# Side-chain replacements in a nanobody against a cupin domain protein

The target was an (S)-ureidoglycine aminohydrolase cupin domain-containing protein: MSNLTFVDQNNLPEPRKGQPAPDRLVEGNPQFLSWDIAQTADGVVRSGVWEATPGAYRSIKGETFEVCVILSGVSELTEDGCEPRRIGAGDSFVMHPGFVGTWKVIETTRKLWVCRD

The starting binder was a nanobody (VHH): QVQLQESGGGLVQPGGSLRLSCAASGFTLGDYDMSWVRQAPGEGREWVSSITGGEGNLWYADSVKGRFTIARDNVKNTLYLLMDSLKSDDTAVYYCAKGRGLLLKSDRTYWGQGTQVTVSS

Structure prediction before any mutation:
């Protein structure tokens, strides 16, 4: 069994479909797709691909540490109390534990992510 | 000790509704990803729905989206699966589990004992 996994965006399997809970919805009706790629045996470190259609929702990380790379699309990420930041293809950032803010999807956005709970 | 206890299953006619519950103890349910998984007789386990810890984002398999609703009550430390428009294909033992994704295929997560849902005319 190989210890190397490739992420082929042009050949992703069936995604899981999701949406924000009603009390986290800010604007529109954003719909999520998620593809799980890999995780450690204990599931503490996970990685995958996520996609969202236009709309806005509350992004709350709690204890999660998440590294994100935007693969396509345009979004705006606003930490509570801070100025909005536009994000698009090629941008990368970290949402640290305790992050609370709003993710506004302007054009359908896809990201590669790695997180630790 | 982490424990999960499902309830609310039963016999129901097609088109009917049920609410499954999963009482959690030993951890704060709202802080973790939680999932419902089902297993029909002679079949493998099939993921049904998940709710993410913290944010509470809701995820559904194609076969149940629009008919099932996952929810949690952090006061009662309980996970729910509200099932509407039930079909015979929904007949299975339903398990709740701590985690989502590939963790559900490992030996390192916690499962309840399951509750039987039977949909028959």
């Amino acid at each position: 069994m190989s210890n190397l996994t490739f992420v082929d965006q042009n050949n992703l399997p069936e995604p899981r479909k999701g949406q924000p809970a009603p009390d986290r919805l800010v604007e529109g009706n954003p719909q999520f797709l998620s593809w799980d790629i890999a995780q450690t045996a204990d599931g503490v470190v996970r990685s995958g691909v996520w996609e969202a259609t236009p709309g806005a929702y509350r992004s709350i990380k709690g204890e999660t540490f998440e590294v994100c790379v935007i693969l396509s699309g345009v979004s705006e990420l606003t930490e509570d109390g801070c100025e909005p930041r536009r994000i698009g293809a090629g941008d990368s950032f970290v949402m640290h534990p305790g992050f609370v803010g709003t993710w506004k999807v302007i054009e359908t956005t896809r990201k590669l992510w790695v997180c630790r709970d | 000790q982490v424990q999960l206890q499902e309830s609310g299953g039963g016999l129901v006619q097609p088109g009917g509704s049920l609410r499954l519950s999963c009482a959690a103890s030993g951890f704060t349910l709202g802080d973790y990803d939680m999932s419902w998984v089902r297993q029909a007789p002679g079949e493998g386990r099939e993921w049904v729905s998940s709710i993410t810890g913290g944010e509470g984002n809701l995820w559904y398999a194609d076969s149940v989206k629009g008919r099932f609703t996952i929810a949690r009550d952090n006061v009662k430390n309980t996970l729910y699966l509200l099932m509407d428009s039930l079909k015979s294909d929904d007949t299975a033992v339903y398990y709740c589990a701590k985690g989502r994704g590939l963790l559900l295929k490992s030996d390192r997560t916690y499962w309840g004992q399951g509750t039987q849902v039977t949909v028959s005319s």

The site centred on the target strands Arg16 to Pro20 and Gln31 to Ser34. It also took in the helical Arg24, the stretch from Ser59 to Lys61, and a polar patch of Asp36, Gln39 and Arg46. The starting nanobody met that patch mainly with CDR3, and the rest with CDR2 and nearby framework residues. Numbering is sequential along each chain and follows no antibody scheme. Every structure and binding effect described here was predicted by computation, not measured.

Mutant 1 combined E55V and W59S in CDR2. Glu55 had formed a salt bridge with target Lys61 and hydrogen bonds with Arg24, Ser59 and Ile60, while Trp59 had lain across both central strands. The mutant ranked worse than the start and gave no reliable pose. Losing the charge, the broad ring or both could have been responsible.

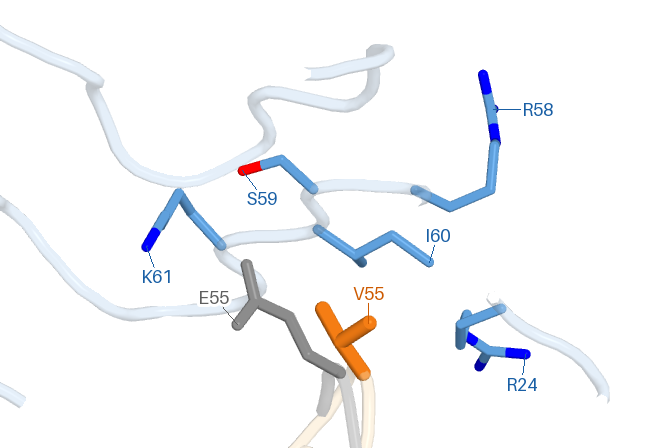
E55V on the earlier pose near target Arg24, Ser59 and Lys61, with the old side chain gray, the new one orange and target residues blue. Throughout, dashed lines are the polar contacts of just the one model drawn; the description keeps to bonds found in a majority of the models.

Mutant 2 carried E55M alone, replacing the acidic partner of target Lys61. It ranked worse, so the start remained the best design so far. Its placement was uncertain, but methionine is long and uncharged, which suggested that reach could not substitute for a carboxylate.

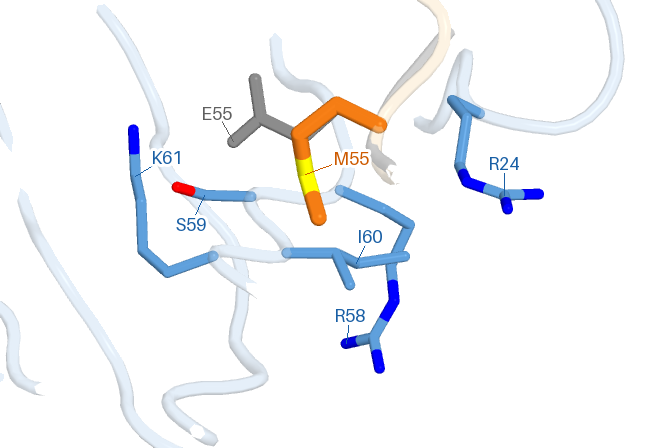
E55M on the earlier pose, beside target Ser59, Ile60 and Lys61.

Mutant 3 paired G56A with N57Q in CDR2. Gly56 had only grazed target Ala21, and Asn57 had rested on Phe32. The pair ranked far better, and both replacements were carried forward. Ala56 made a backbone-to-backbone hydrogen bond with target Ala21 and packed against Arg24, while Gln57 stayed on Phe32. Binder Glu55 also gained a main-chain bond to target Ile60. The added methyl may have steadied the loop, although neither replacement was tested alone.

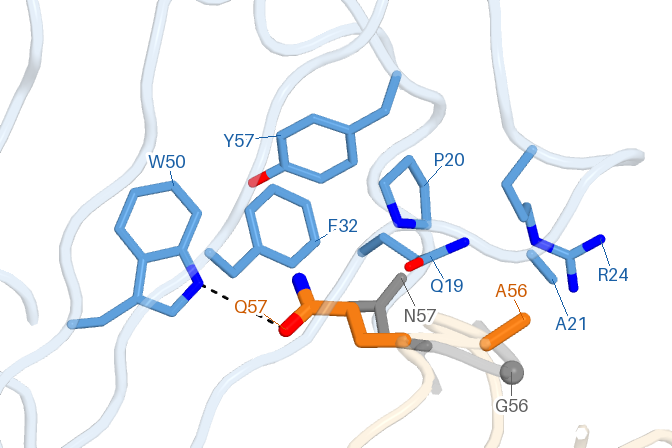
G56A and N57Q with target Ala21, Arg24 and Phe32.

Mutant 4 introduced D33R in CDR1 and Q57V in CDR2. Asp33 had formed a salt bridge with target Arg46, and Gln57 had touched Phe32. Against the new best design so far, it ranked far worse. No dependable pose emerged. Repulsion between the arginines was a plausible cause, but the branched valine may also have contributed.

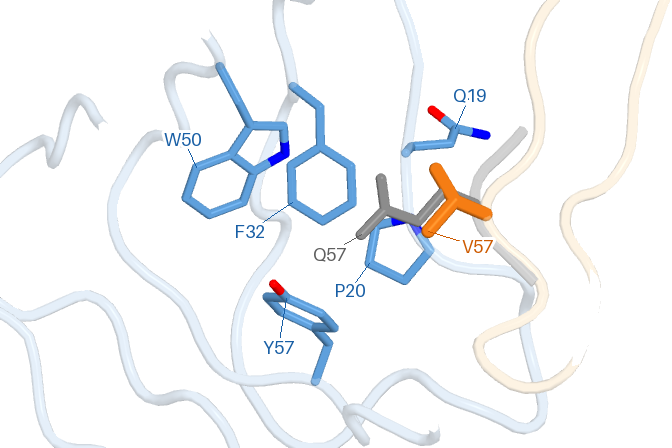
Q57V near target Phe32, Trp50 and Tyr57.

Mutant 5 joined D33R to E55W, replacing the acids that had paired with target Arg46 and Lys61. The result ranked far worse and could not be placed with confidence. These basic target residues probably favored acidic partners, though the cost of each replacement remained unknown.

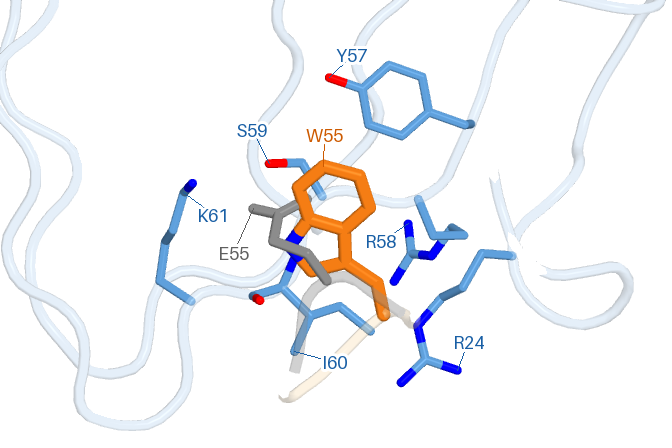
E55W on the earlier pose, near target Arg24, Ile60 and Lys61.

Mutant 6 carried Q57W and L58T in CDR2. Gln57 had contacted target Phe32, while Leu58 had leaned on target Ala21 and bonded to the backbone of Gln19. This combination ranked far worse. Its pose was unresolved, but tryptophan may have crowded the site, or threonine may have covered Ala21 poorly.

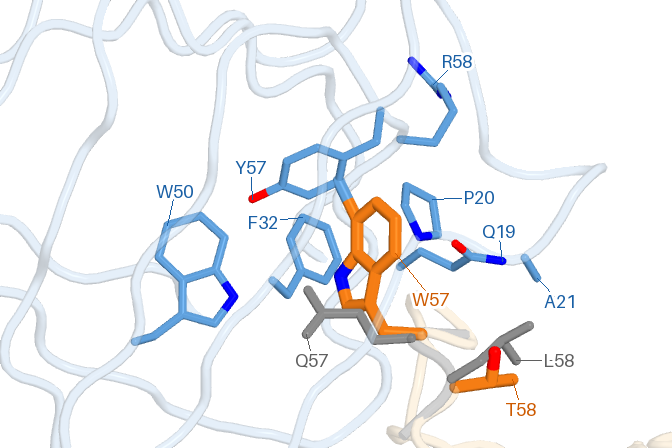
Q57W and L58T with target Gln19, Ala21 and Phe32.

Mutant 7 combined A56Y with G101S in CDR3. Ala56 had contacted target Ala21 and Arg24, and Gly101 had scarcely reached Asp36. It ranked worse. Tyr56 kept the alanine's contacts and added target Ile60, and Ser101 hydrogen-bonded to Arg16. However, binder Glu55 lost its hold on target Ser59 and its packing against Ile60, suggesting that the tyrosine gained contact at its neighbor's expense.

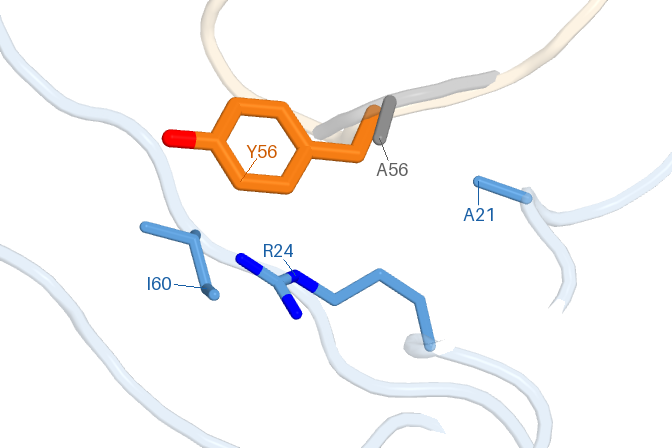
A56Y with target Ala21, Arg24 and Ile60.

Mutant 8 brought together L58H and W59V. Leu58 had run alongside target Gln19 and Ala21, and Trp59 had covered Arg16 to Gly18, Phe32 to Ser34, and Trp50. The mutant ranked far worse, with no trustworthy pose. Valine was probably too small to span that surface, though the histidine could have shared the blame.

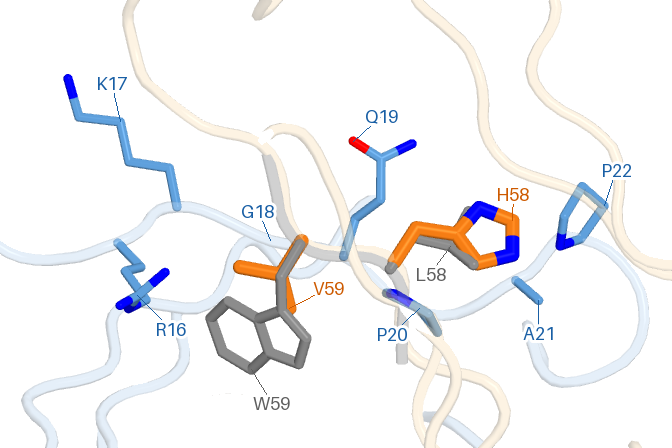
L58H and W59V on the earlier pose, along target Arg16 to Pro22.

Mutant 9 made the single replacement A56W, where alanine had bonded to the backbone of target Ala21 and touched Arg24. Tryptophan ranked worse. It preserved those contacts and reached target Asp23, but binder Glu55 lost its main-chain bond to Ile60, and binder Asp33 lost its salt bridge to Arg46. A large ring here seemed to disturb the fit elsewhere.

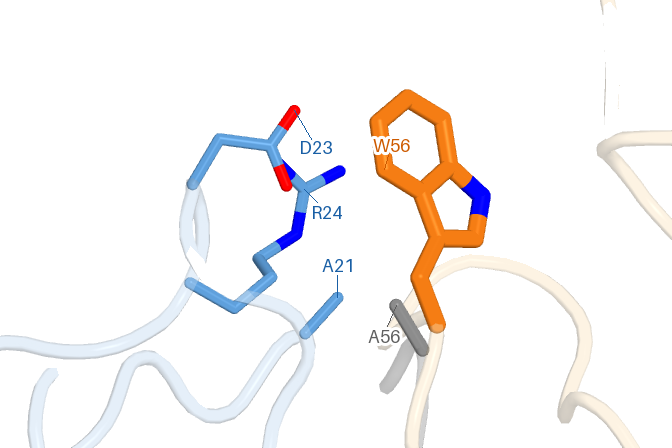
A56W with target Ala21, Asp23 and Arg24.

Mutant 10 paired A56Q with L58M, at positions whose backbones had bonded to target Ala21 and Gln19. It ranked far worse. Gln56 found no stable contact, Met58 merely brushed target Arg16, and binder Gly54 lost its bond to Arg24. The longer side chains, separately or together, apparently pulled CDR2 out of alignment.

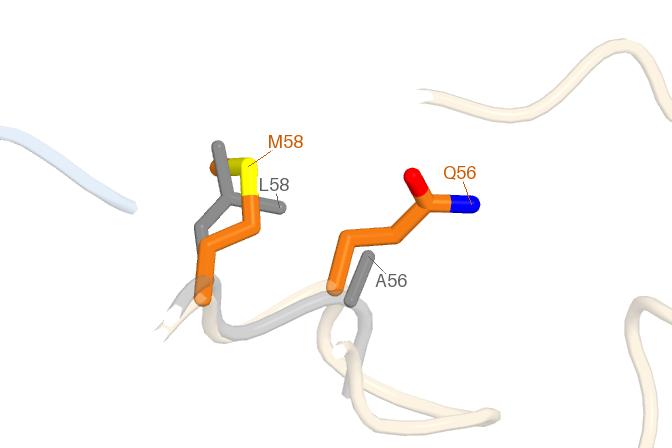
A56Q and L58M, with the old binder laid onto the new pose and no target residue near enough to draw.

Mutant 11 carried W59L and, in CDR3, L103K. Trp59 had spanned the central strands, while Leu103 had touched target Gly43 and made a backbone hydrogen bond to Gln39. Together they ranked far worse, and the pose was uncertain. Leucine may have been a poor substitute for a flat ring, but the added positive charge was another possible cause.

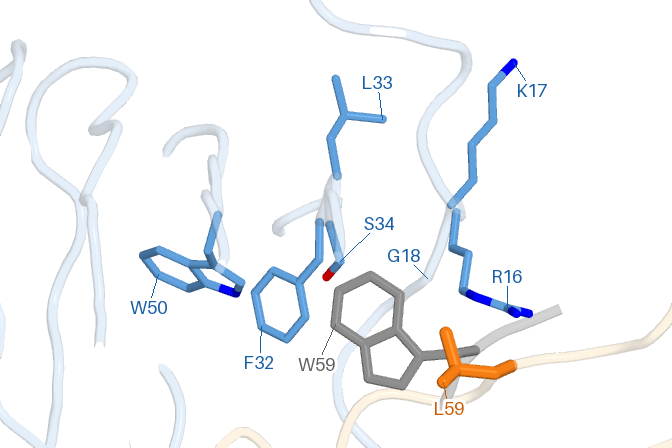
W59L among target Arg16, Phe32, Ser34 and Trp50.

Mutant 12 combined E55I and L58Q. Glu55 had engaged target Ser59 to Lys61, and Leu58 had met Gln19 and Ala21. This mutant ranked far worse and yielded no reliable structure. A charged contact had become hydrophobic and a hydrophobic one polar, and either mismatch could have mattered.

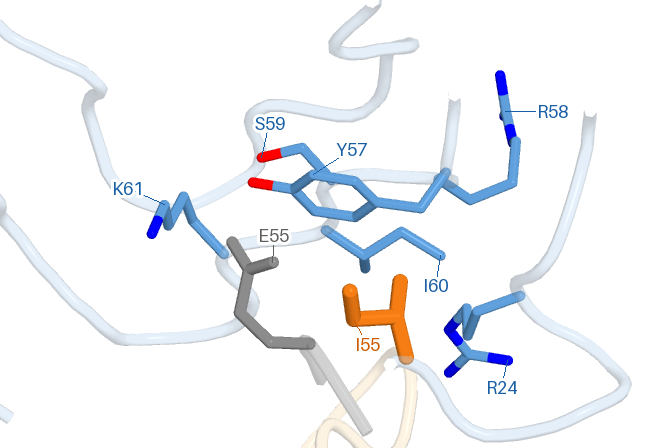
E55I on the earlier pose, beside target Ser59, Ile60 and Lys61.

Mutant 13 joined G30R in CDR1 to A56G. Gly30 had made no lasting contact, whereas Ala56 had met target Ala21 and Arg24. The pair ranked worse. Arg30 likewise found no steady partner, and Gly56 kept the backbone bond but lost the packing on target Arg24. This pointed to a useful role for the alanine methyl, without excluding an effect of the new arginine.

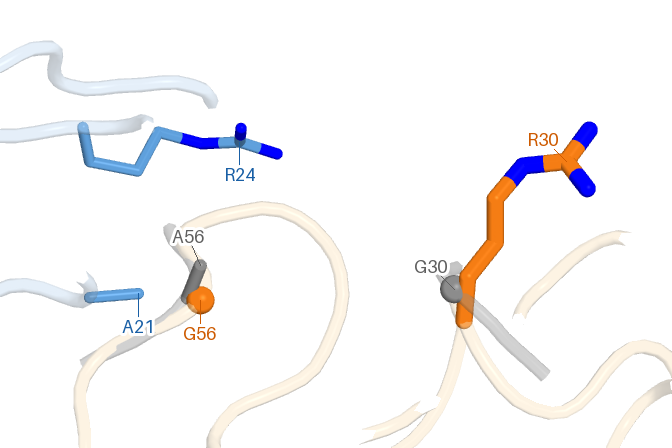
G30R and A56G, with target Ala21 and Arg24.

Mutant 14 introduced G54N and L58N in CDR2. The backbone of Gly54 had bonded to target Arg24, and Leu58 had contacted Gln19 and Ala21. It ranked far worse. With no credible pose, contacts could not explain why, although a polar amide may have been ill suited to the leucine's place.

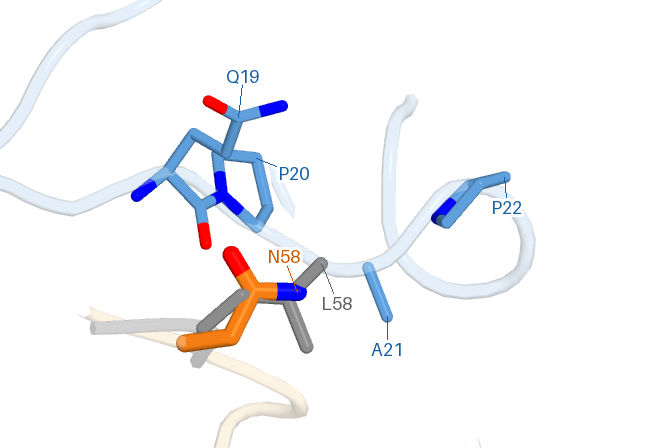
L58N on the earlier pose, along target Gln19 to Pro22.

Mutant 15 carried only L58D, replacing the side chain that had rested on target Ala21. That alone ranked far worse and left the pose undetermined. Burying a carboxylate against a nonpolar surface is costly, and here it may also have upset the backbone pairing with target Gln19.

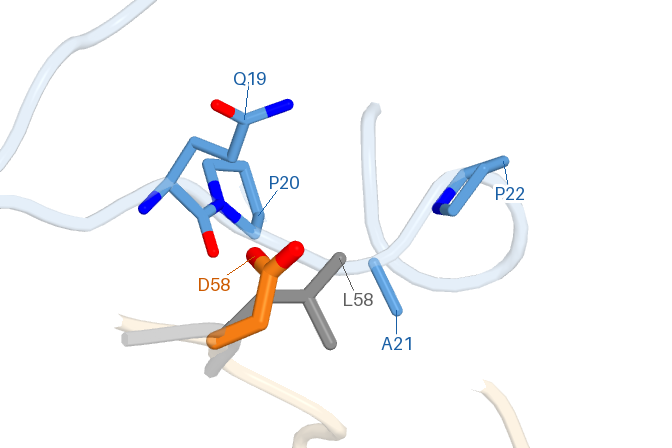
L58D on the earlier pose, near target Gln19, Pro20 and Ala21.

Mutant 16 paired A56L with L58Y. Both old residues had contacted target Ala21, with Ala56 also touching Arg24 and Leu58 bonding to Gln19. The combination ranked far worse. No clear pose was obtained, but larger side chains may have left too little room for the backbones to pair.

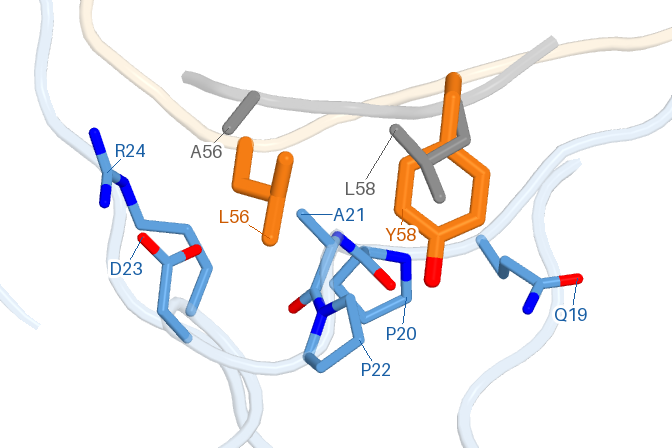
A56L and L58Y on the earlier pose, along target Gln19 to Arg24.

Mutant 17 combined G101N and L102V in CDR3. Gly101 had lightly touched target Asp36, while Leu102 had packed against Ala38 and Gln39 and bonded to the latter through its backbone. This mutant ranked better and became the best design so far. Asn101 hydrogen-bonded to target Asp36 and Gln39, and binder Arg100 gained bonds to Arg16 and Ser34. Val102 held no steady contact, and binder Leu103 lost its bond to target Gln39. The new polar network probably outweighed these losses, though the credit belonged to the pair.

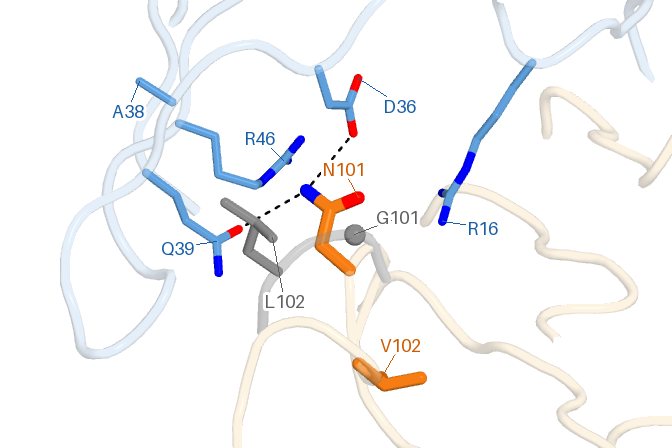
G101N and L102V with target Arg16, Asp36, Ala38 and Gln39.

Mutant 18 made the replacement G54W, where glycine had offered only a backbone hydrogen bond to target Arg24. It ranked better and was kept. Trp54 retained that bond and laid its ring against target Ile60 and Gly62. Binder Leu58 gained packing on target Gln19, while CDR3 lost some on Asp36. The ring appeared to cover free surface without displacing binder Glu55.

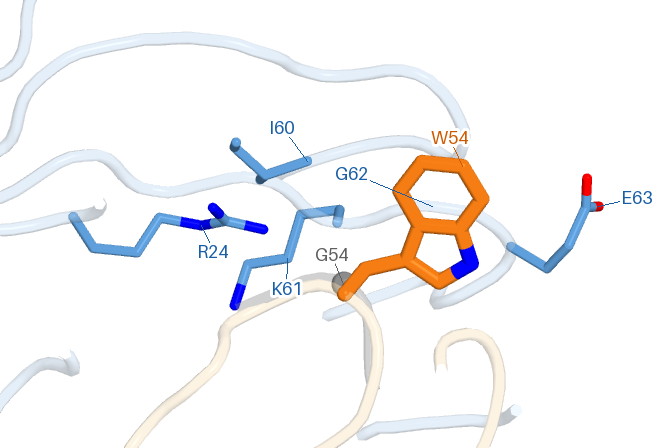
G54W with target Arg24, Ile60 and Gly62.

Mutant 19 carried E55D, shortening the acid that had engaged target Ser59, Ile60 and Lys61. It ranked about the same, and glutamate stayed. Asp55 kept the salt bridge to target Lys61 and the bonds to the Ile60 backbone, but lost the Ser59 bond and the packing. The charge and backbone bonds therefore seemed to matter more than length.

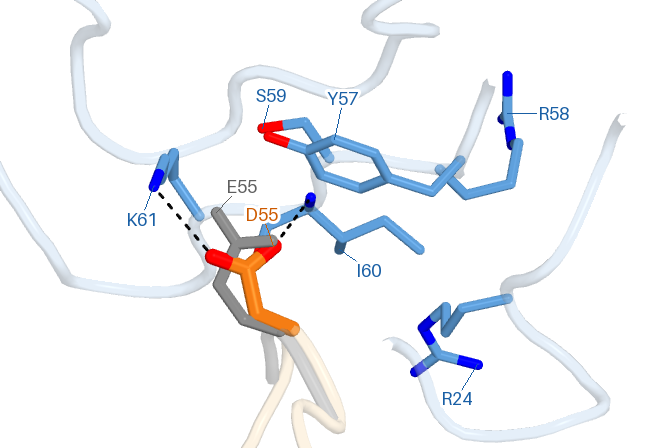
E55D with target Ser59, Ile60 and Lys61.

The best design overall was mutant 18, which carried G54W, G56A, N57Q, G101N and L102V and ranked far better than the start in predicted binding.

Its sequence was: QVQLQESGGGLVQPGGSLRLSCAASGFTLGDYDMSWVRQAPGEGREWVSSITGWEAQLWYADSVKGRFTIARDNVKNTLYLLMDSLKSDDTAVYYCAKGRNVLLKSDRTYWGQGTQVTVSS

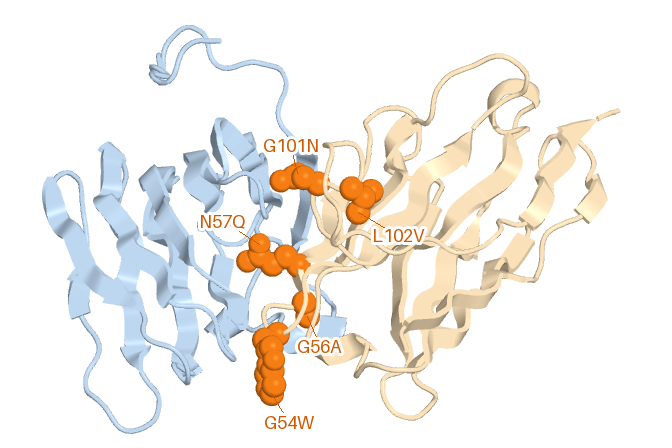
The final complex, with the target pale blue, the binder pale orange and side chains that differ from the start as orange spheres.

Against this target, the predictions favored a binder whose CDR2 and adjoining framework paired backbone to backbone with the target: Ala56 with target Ala21, Leu58 with Gln19, and Tyr60 with Lys17. On the binder, they favored tryptophan at 54 to cover target Ile60 and Gly62, either acid at 55 to meet Lys61, and a small alanine at 56, accompanied by glutamine at 57 against Phe32. Leucine at 58 and tryptophan at 59 supplied nonpolar packing. Every mutant that changed either ranked lower, although Trp59 was never replaced alone. In CDR3, the favored design offered polar partners, with Arg100 and Asn101 engaging target Ser34, Asp36 and Gln39.

The predictions disfavored a hydrophobic residue at binder position 55, bulk at 56 and an acid at 58, and less certainly arginine at 33, which appeared only in pairs. Extra bulk in CDR2 was favored where it left the neighboring backbone bonds and the acid's contacts intact.